# Fitting a minibinder to a response regulator domain

How does a small protein hold a surface that is part charged and part greasy? On this response regulatory domain-containing protein from the Microgenomates group, aspartates and lysines sit beside exposed isoleucines. A binder must cover the hydrocarbon without stranding a charge. All structures and binding outcomes here are computed, and none comes from an assay.

Target sequence: MKSILLVEDDLDIQTIYSQKLELEGYKVLLASDAHQGLSILKSDHQDLILLDIMLPGKINGFEFLEYIKKDEKLKNIPIIVLTNLDTEKESALRLGARDYLIKANTNLNEIVAKVKKYI

Starting binder: RRRRLSEDDRAFAEALLRRFARDGIRYSPEEAARLMERLAEKYALMGLFNSYKLVSRDPELKRRFLEEIRRDLEEVRRQ

Predicted complex (target, then binder):
Amino acid sequence: MKSILLVEDDLDIQTIYSQKLELEGYKVLLASDAHQGLSILKSDHQDLILLDIMLPGKINGFEFLEYIKKDEKLKNIPIIVLTNLDTEKESALRLGARDYLIKANTNLNEIVAKVKKYI
Amino acid sequence: RRRRLSEDDRAFAEALLRRFARDGIRYSPEEAARLMERLAEKYALMGLFNSYKLVSRDPELKRRFLEEIRRDLEEVRRQ
Repeated sequence: MKSILLVEDDLDIQTIYSQKLELEGYKVLLASDAHQGLSILKSDHQDLILLDIMLPGKINGFEFLEYIKKDEKLKNIPIIVLTNLDTEKESALRLGARDYLIKANTNLNEIVAKVKKYI
Repeated sequence: RRRRLSEDDRAFAEALLRRFARDGIRYSPEEAARLMERLAEKYALMGLFNSYKLVSRDPELKRRFLEEIRRDLEEVRRQ
């Protein structure tokens, strides 16, 4: 069973996305900020990361992306940015994100299709 | 029983209703269902939910958004 880390601070979005992905047969781990996401990655293997770059806390979403892509153990995990911020696509892709999706424009089935494309 | 809401719309309808209630919109369960059906005829509720999140950052935009929701609710009540 493939495992997905969802890094998203909005609890409604966490519930909606995790329930859909679980119905599609994925294990979903939830992180509400970058620190929690990094903690999960230290203890559990993840096959894909769904990342909102608009994160609260000391570590922003771009710093999280950079950290993952610099780590030899983690850098090959595909990261899909899933956010409502529409101005940072080029920056995220340069940092190694595999894809960049706008939540307001991407329905649940499209999210699932993108996940299946990369794992 | 025929369903009017798509899978996506059902998931986001519950979230919308929770946020509307937190922000002072009052309705019965029947009014809530009819309001969501009315809004889903005009919008994808996924898009409406995310728009509401964005406008909530600005108190004036949030107030104007909620005024439109209240007007839709009044139309539901007239029927």

The binder meets the target with helices 1 and 3. Each trial mutates the baseline, the best design so far. Mutations always refer to the binder.

## E7S, A15K and N50T

Can the edges and the polar contacts change together? E7 grazes target K20, A15 rests against target D12, and N50 hydrogen-bonds to target N84. Predicted binding is far weaker, with no reliable pose. Lysine may crowd its site, or threonine may fall short of N84.

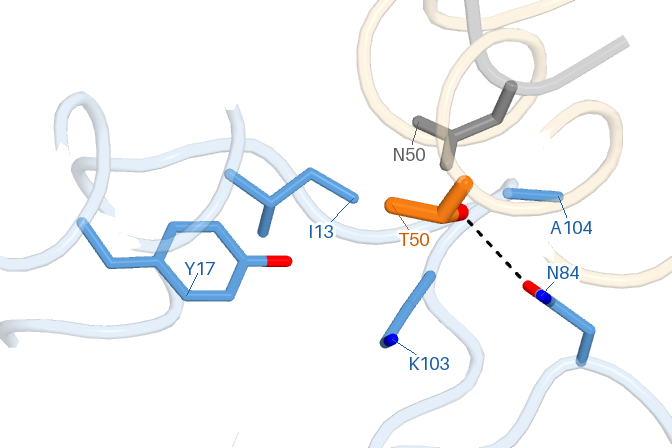
N50T near target N84 and A104, with the old side chain gray, the new one orange and target residues blue. Dashes in these pictures mark polar contacts in a single prediction; the discussion ignores those that don't recur across predictions.

## F49Y

What does one hydroxyl do? F49, on helix 3, lies against target D12 and I13. Predicted affinity is higher, and this becomes the baseline. Tyrosine keeps the I13 contact and hydrogen-bonds to target D10, probably suiting a spot where hydrocarbon meets carboxylate.

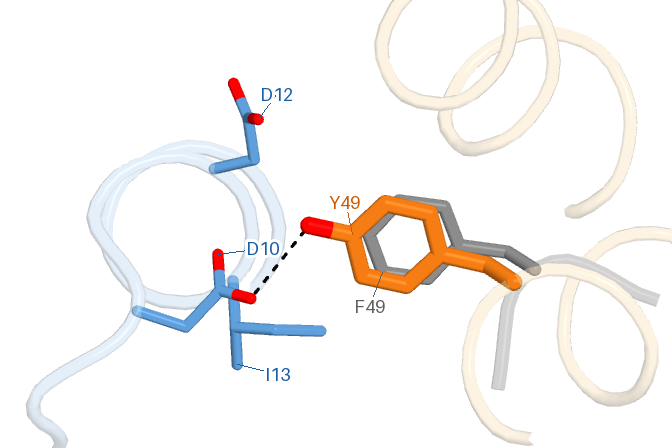
F49Y with target D10, D12 and I13.

## F12L, A15N and M46L

Are hydrophobic side chains interchangeable here? F12 covers target I13 and I16, A15 touches target D12, and M46 lies along target N105 to N107. The calculation strongly disfavors the set and finds no dependable pose. The leucines may fit poorly, or asparagine may need more room than alanine.

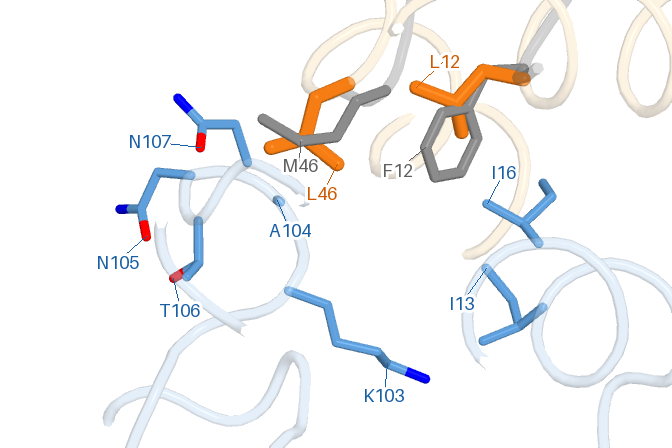
M46L and F12L laid onto the earlier pose, near target I13, I16 and N105 to N107.

## F12I, R19H and G47L

How do both helices respond to reshaping? F12 covers the target's isoleucines, R19 forms salt bridges with target D10 and D12, and G47 brushes target A104. Predicted affinity is much lower, and no convincing complex emerges. Histidine lacks arginine's reach and steady charge, while leucine may crowd the target's loop.

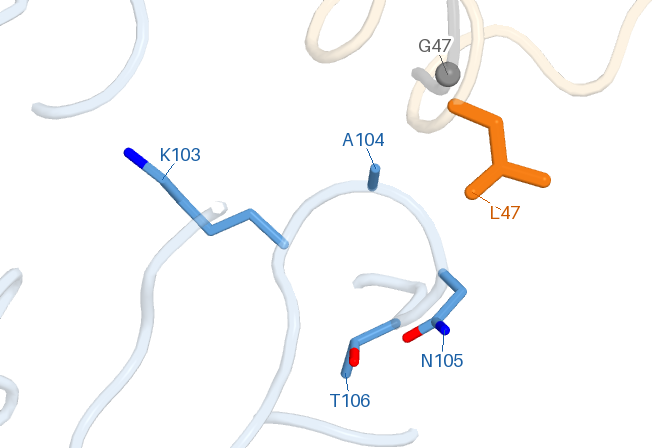
G47L beside target K103 to T106.

## D8V, F12V and Y49L

Can aliphatic side chains do these jobs? D8 hydrogen-bonds to the backbone of target L108, F12 covers target I13 and I16, and Y49 bonds to target D10. Predicted binding is about the same, so the baseline stays.

The pose shifts. V8, V12 and L49 touch target L108, I16 and I13 respectively, and binder M46 moves onto target I13, I16 and Y17. This new packing may offset the lost hydrogen bonds.

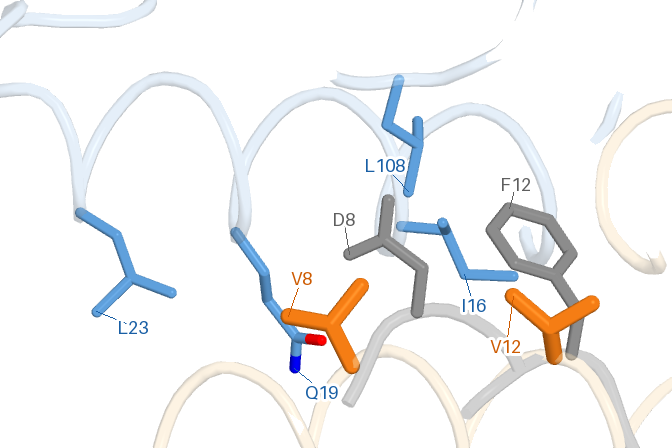
D8V and F12V near target I16 and L108, with the old binder laid onto the new pose.

## A15Q, R19D and K53R

What happens when the charges are rearranged? A15 touches target D12, R19 pairs with target D10 and D12, and K53 with target E8 and D10. The variant is predicted to bind far more weakly, without a trustworthy pose. Aspartate facing aspartates is the likeliest cause, though it is not tested alone.

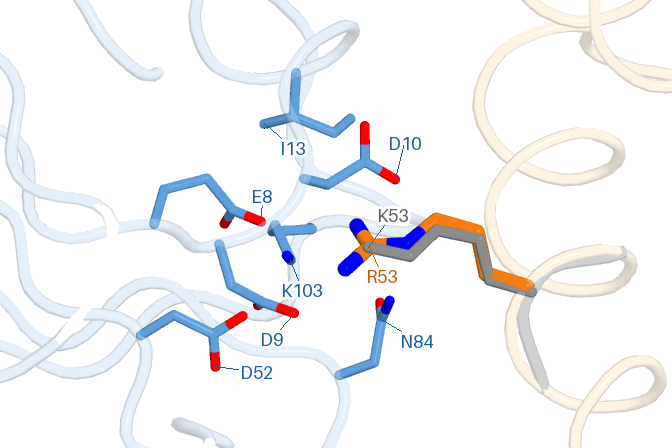
K53R laid onto the earlier pose, near target E8, D10 and K103.

## D8F, A11M and G47V

Is there room for more hydrocarbon? D8 bonds to the backbone of target L108, A11 meets target I16, and G47 skims target A104. The combination is predicted to be very harmful, leaving the pose unresolved. All three side chains grow, so crowding is plausible.

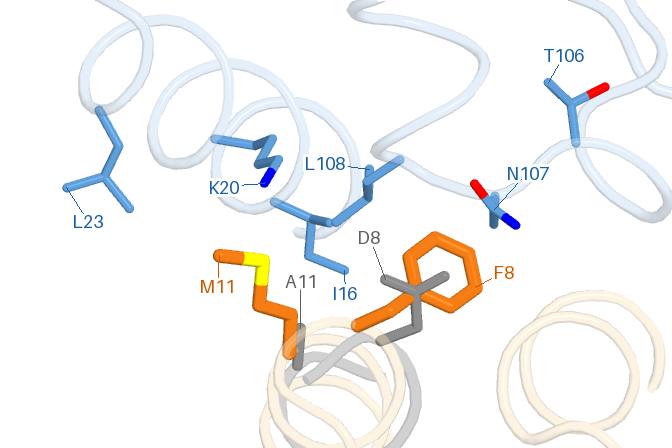
D8F and A11M near target I16, K20 and L108.

## M46P, G47A and N50M

Can helix 3 meet the target differently? M46 lies along target N105 to N107, G47 grazes target A104, and N50 hydrogen-bonds to target N84. Predicted binding is stronger, and all three mutations are carried forward.

P46 has no lasting contact, and A47 still only grazes A104. M50 gives up the hydrogen bond but reaches target I13 while touching N84, K103 and A104. That flexible hydrophobic reach may help, as may a stiffer helix, but the effects cannot be separated.

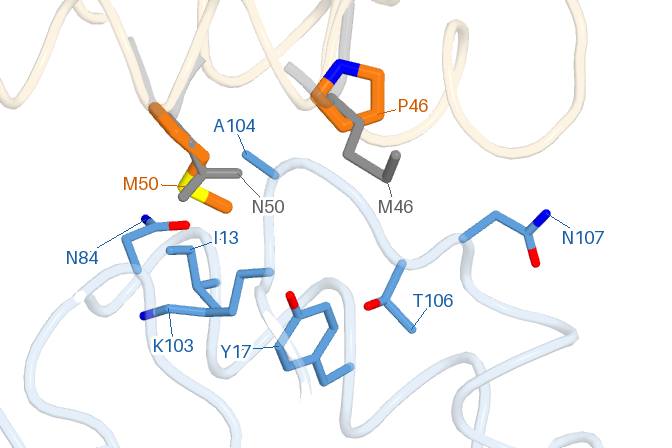
N50M and M46P with target I13, N84, A104 and N107.

## L45P, L54E and V55A

Do residues without contacts matter? L45, L54 and V55, on helix 3, have no steady hold on the target. Predicted affinity is far lower. The replacements make no stable contacts either, and binder E7 loses a salt bridge to target K20. Proline or the new charge may disturb the binder's fold.

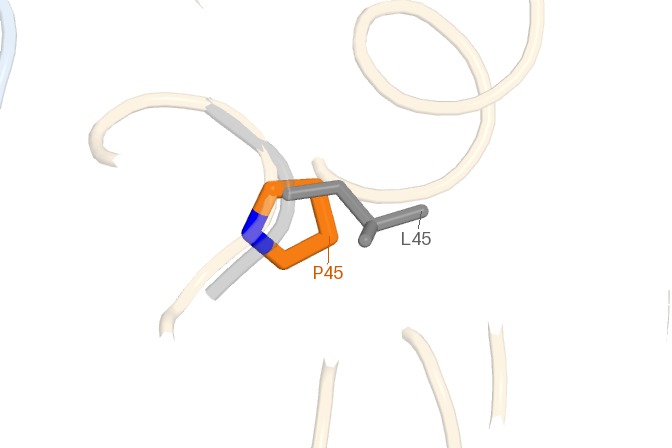
L45P, with no target residue close enough to draw.

## R26E, L35F and R64E

What about changes outside the contact helices? R26 in a loop, L35 on helix 2 and R64 on helix 4 make no persistent target contact. The calculation favors the set, which becomes the baseline.

The new residues also stay off the target. Binder D8 trades its backbone hydrogen bond for a salt bridge with target K20, replacing E7 there, and binder F12 gains target L108. Helix 1 may be seated better, by an indirect route.

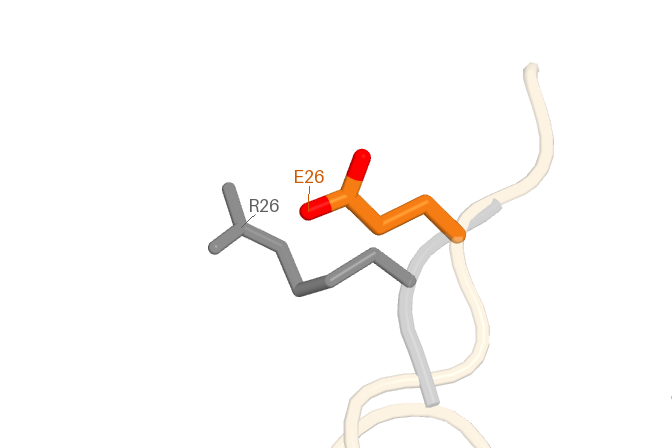
R26E, with no target residue in drawing range.

## F12Y, A44P and E68R

How does a hydroxyl on helix 1 fare alongside two framework changes? F12 touches target I16 and L108, while A44 in a loop and E68 on helix 4 have no steady partner. Predicted binding is weaker. Y12 keeps both contacts and the others gain none, so the contacts do not explain the drop.

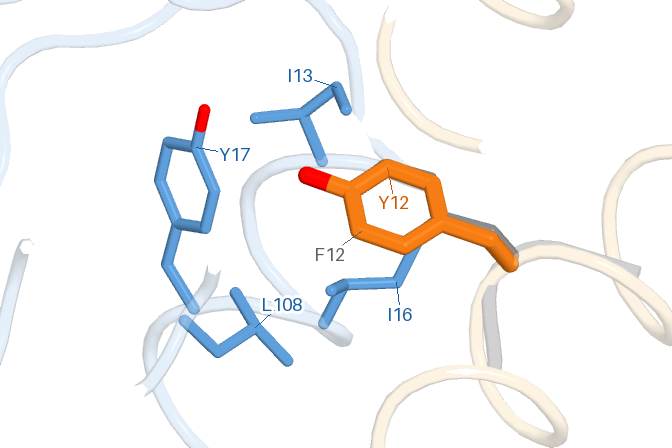
F12Y with target I16 and L108.

## V55A

Does V55 matter by itself? It sits on helix 3 without a lasting target contact. Trimming it is predicted to be harmless but no help, and the baseline stays. Alanine makes no contact either, which suggests that L45P or L54E caused the earlier loss.

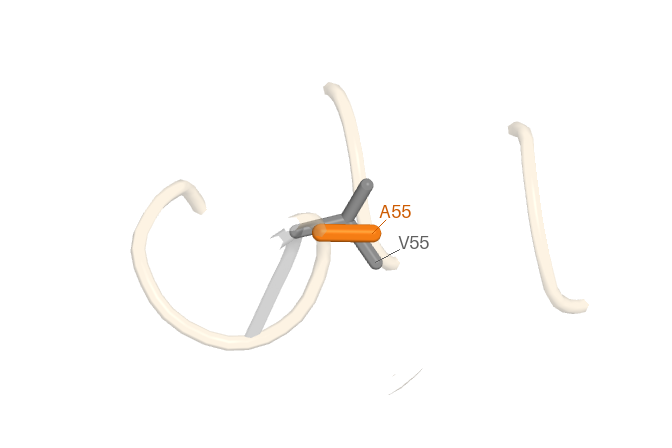
V55A, with no target residue near enough to show.

## D8E, R18N and Y49E

Can the polar contacts be rewired? D8 pairs with target K20, R18 with target D12, and Y49 bonds to target D10 while touching D12 and I13. Predicted affinity falls sharply, and no reliable pose remains. Removing a cation and adding an acid beside the target's aspartates probably creates repulsion.

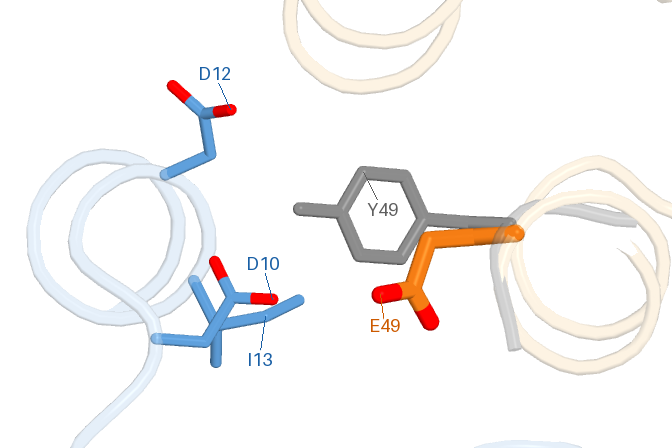
Y49E laid onto the earlier pose, with target D10, D12 and I13.

## F12L, A15V and R19E

Does helix 1 accept branched side chains and a charge reversal? F12 touches target I16 and L108, A15 meets target D12, and R19 bridges target D10 and D12. The set is strongly disfavored by the calculation, with no credible pose. As with R19D, an acid facing acids is the leading suspect.

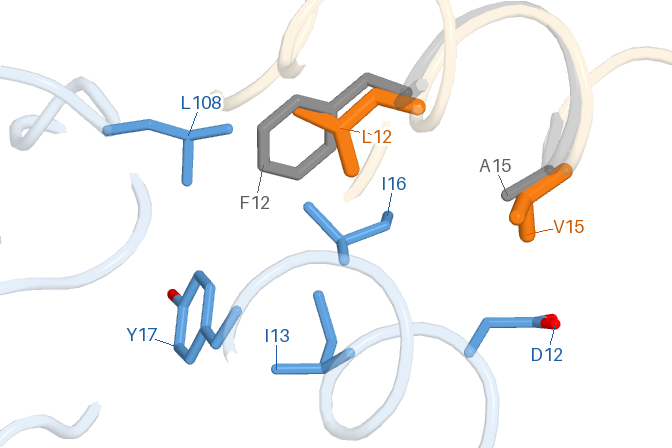
F12L and A15V laid onto the earlier pose, near target D12, I16 and L108.

## D8V, Y49I and M50E

Can polar and greasy roles be swapped? D8 pairs with target K20, Y49 bonds to target D10, and M50 spans target I13, N84, K103 and A104. Predicted binding is much weaker, and the pose is undetermined. Similar changes at 8 and 49 were tolerated on an earlier baseline, so suspicion falls on placing a charge against I13.

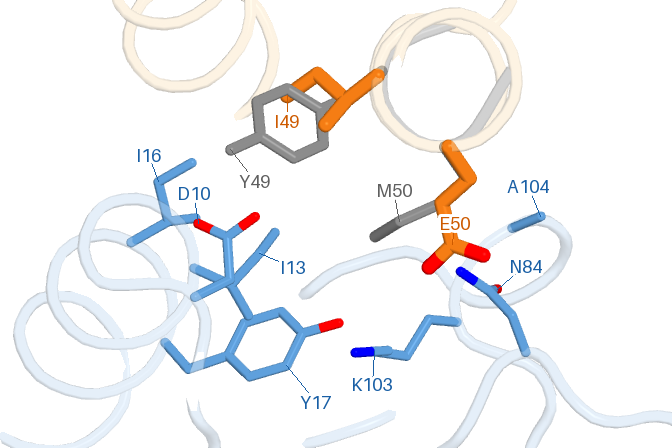
M50E and Y49I laid onto the earlier pose, near target D10, I13 and K103.

## F12Y, L45M and E68R

How do F12Y and E68R behave with a different partner? F12 touches target I16 and L108, while L45 and E68 have no steady contact. This variant is predicted to bind more tightly and becomes the baseline.

Y12 keeps the same contacts, and M45 and R68 add none. The contrast with the earlier trial points to A44P hurting, L45M helping, or both, perhaps through the start of helix 3.

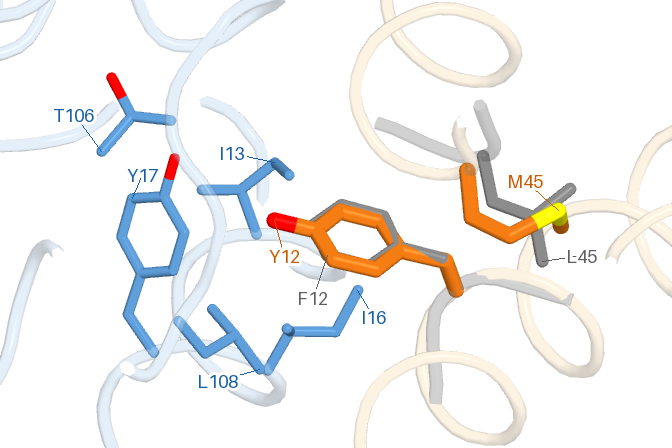
F12Y and L45M near target I13, I16 and L108.

## R18Y, R19L and M50Y

Can uncharged bulk replace the arginines? R18 and R19 pair with the target's aspartates, and M50 reaches between target I13 and A104. Predicted affinity is far lower, with no settled pose. The acidic patch loses both arginines, and a rigid ring may not fit methionine's space.

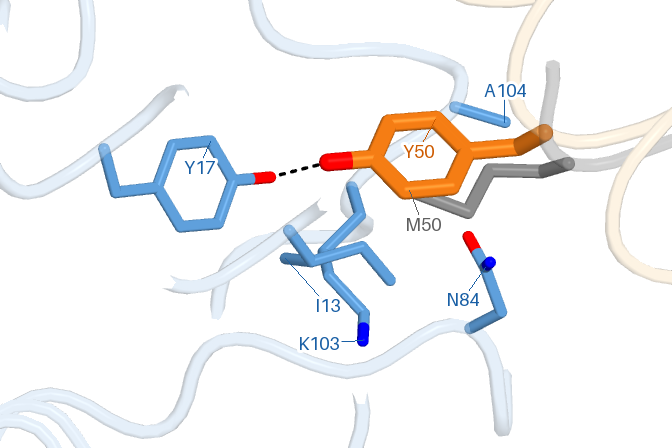
M50Y with target I13, N84, K103 and A104.

## D9A, Y12F and M45I

How sensitive is the design to modest changes? Y12 touches target I16 and L108, while D9 and M45 lack stable contacts. The changes are predicted to be very harmful.

F12 keeps only I16. Binder D8 leaves target K20 for the backbone of L108, and binder A47 loses a backbone hydrogen bond with target A104. Phenylalanine served in earlier baselines, so D9A or M45I may be unseating the helices.

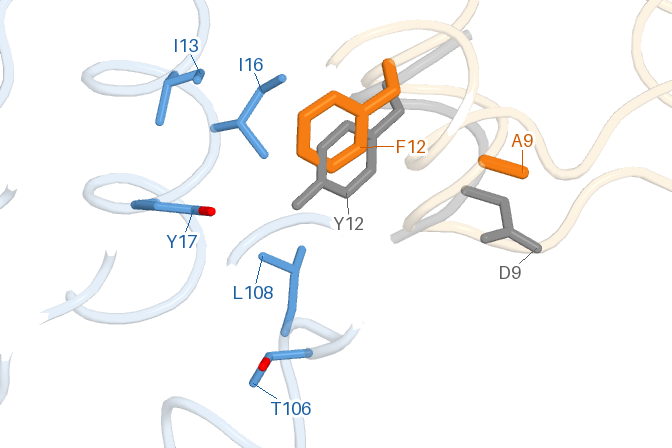
Y12F and D9A near target I16 and L108.

## D8Y, A11R and P46Q

What do longer polar side chains bring? D8 pairs with target K20, A11 touches target I16, and P46 rests on target A104. The variant is predicted to bind much more weakly.

R11 hydrogen-bonds to target Q19, and Q46 to the backbone of target K103 and T106. However, Y8 cannot form the salt bridge, binder A47 loses its bond to A104, and binder Y12 leaves target L108. The new bonds apparently fail to repay those losses.

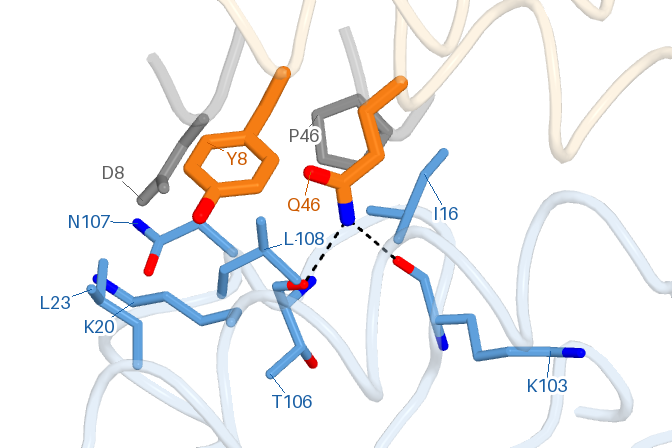
D8Y and P46Q with target K20, K103, T106 and L108.

## What this target wants

The best design comes from the F12Y, L45M and E68R trial, and also carries F49Y, M46P, G47A, N50M, R26E, L35F and R64E. It is predicted to bind far more tightly than the start, with a confidently modelled interface.

Final binder: RRRRLSEDDRAYAEALLRRFARDGIEYSPEEAARFMERLAEKYAMPALYMSYKLVSRDPELKREFLERIRRDLEEVRRQ

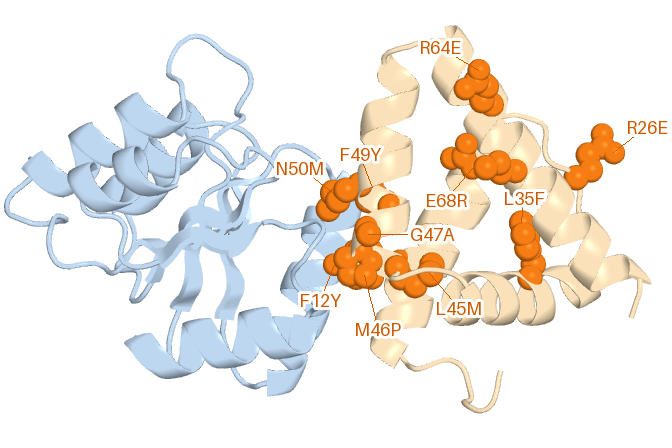
The final complex, with the target pale blue, the binder pale orange and side chains that differ from the start as orange spheres.

The predictions favor cations at binder positions 18, 19 and 53, facing target D10 and D12. Tyrosine at 49 serves both target D10 and I13, and is the only gain traced to a single mutation. Flexible methionine at 50 and an aromatic ring at 12 cover the greasy stretch of target I13, I16 and L108, although a shifted pose tolerates smaller side chains at 12 and 49.

Around these, the favored design has aspartate at 8 for target K20, alanines at 11 and 15, and compact P46 and A47 against target A104.

The calculations argue against acids at 19, 49 or 50, extra bulk at 11, 15 or 47, and proline at 44 or 45. Those warnings come from combined mutations, so each is an inference. Framework positions deserve care too, since predicted affinity moves both ways through residues with no steady target contact.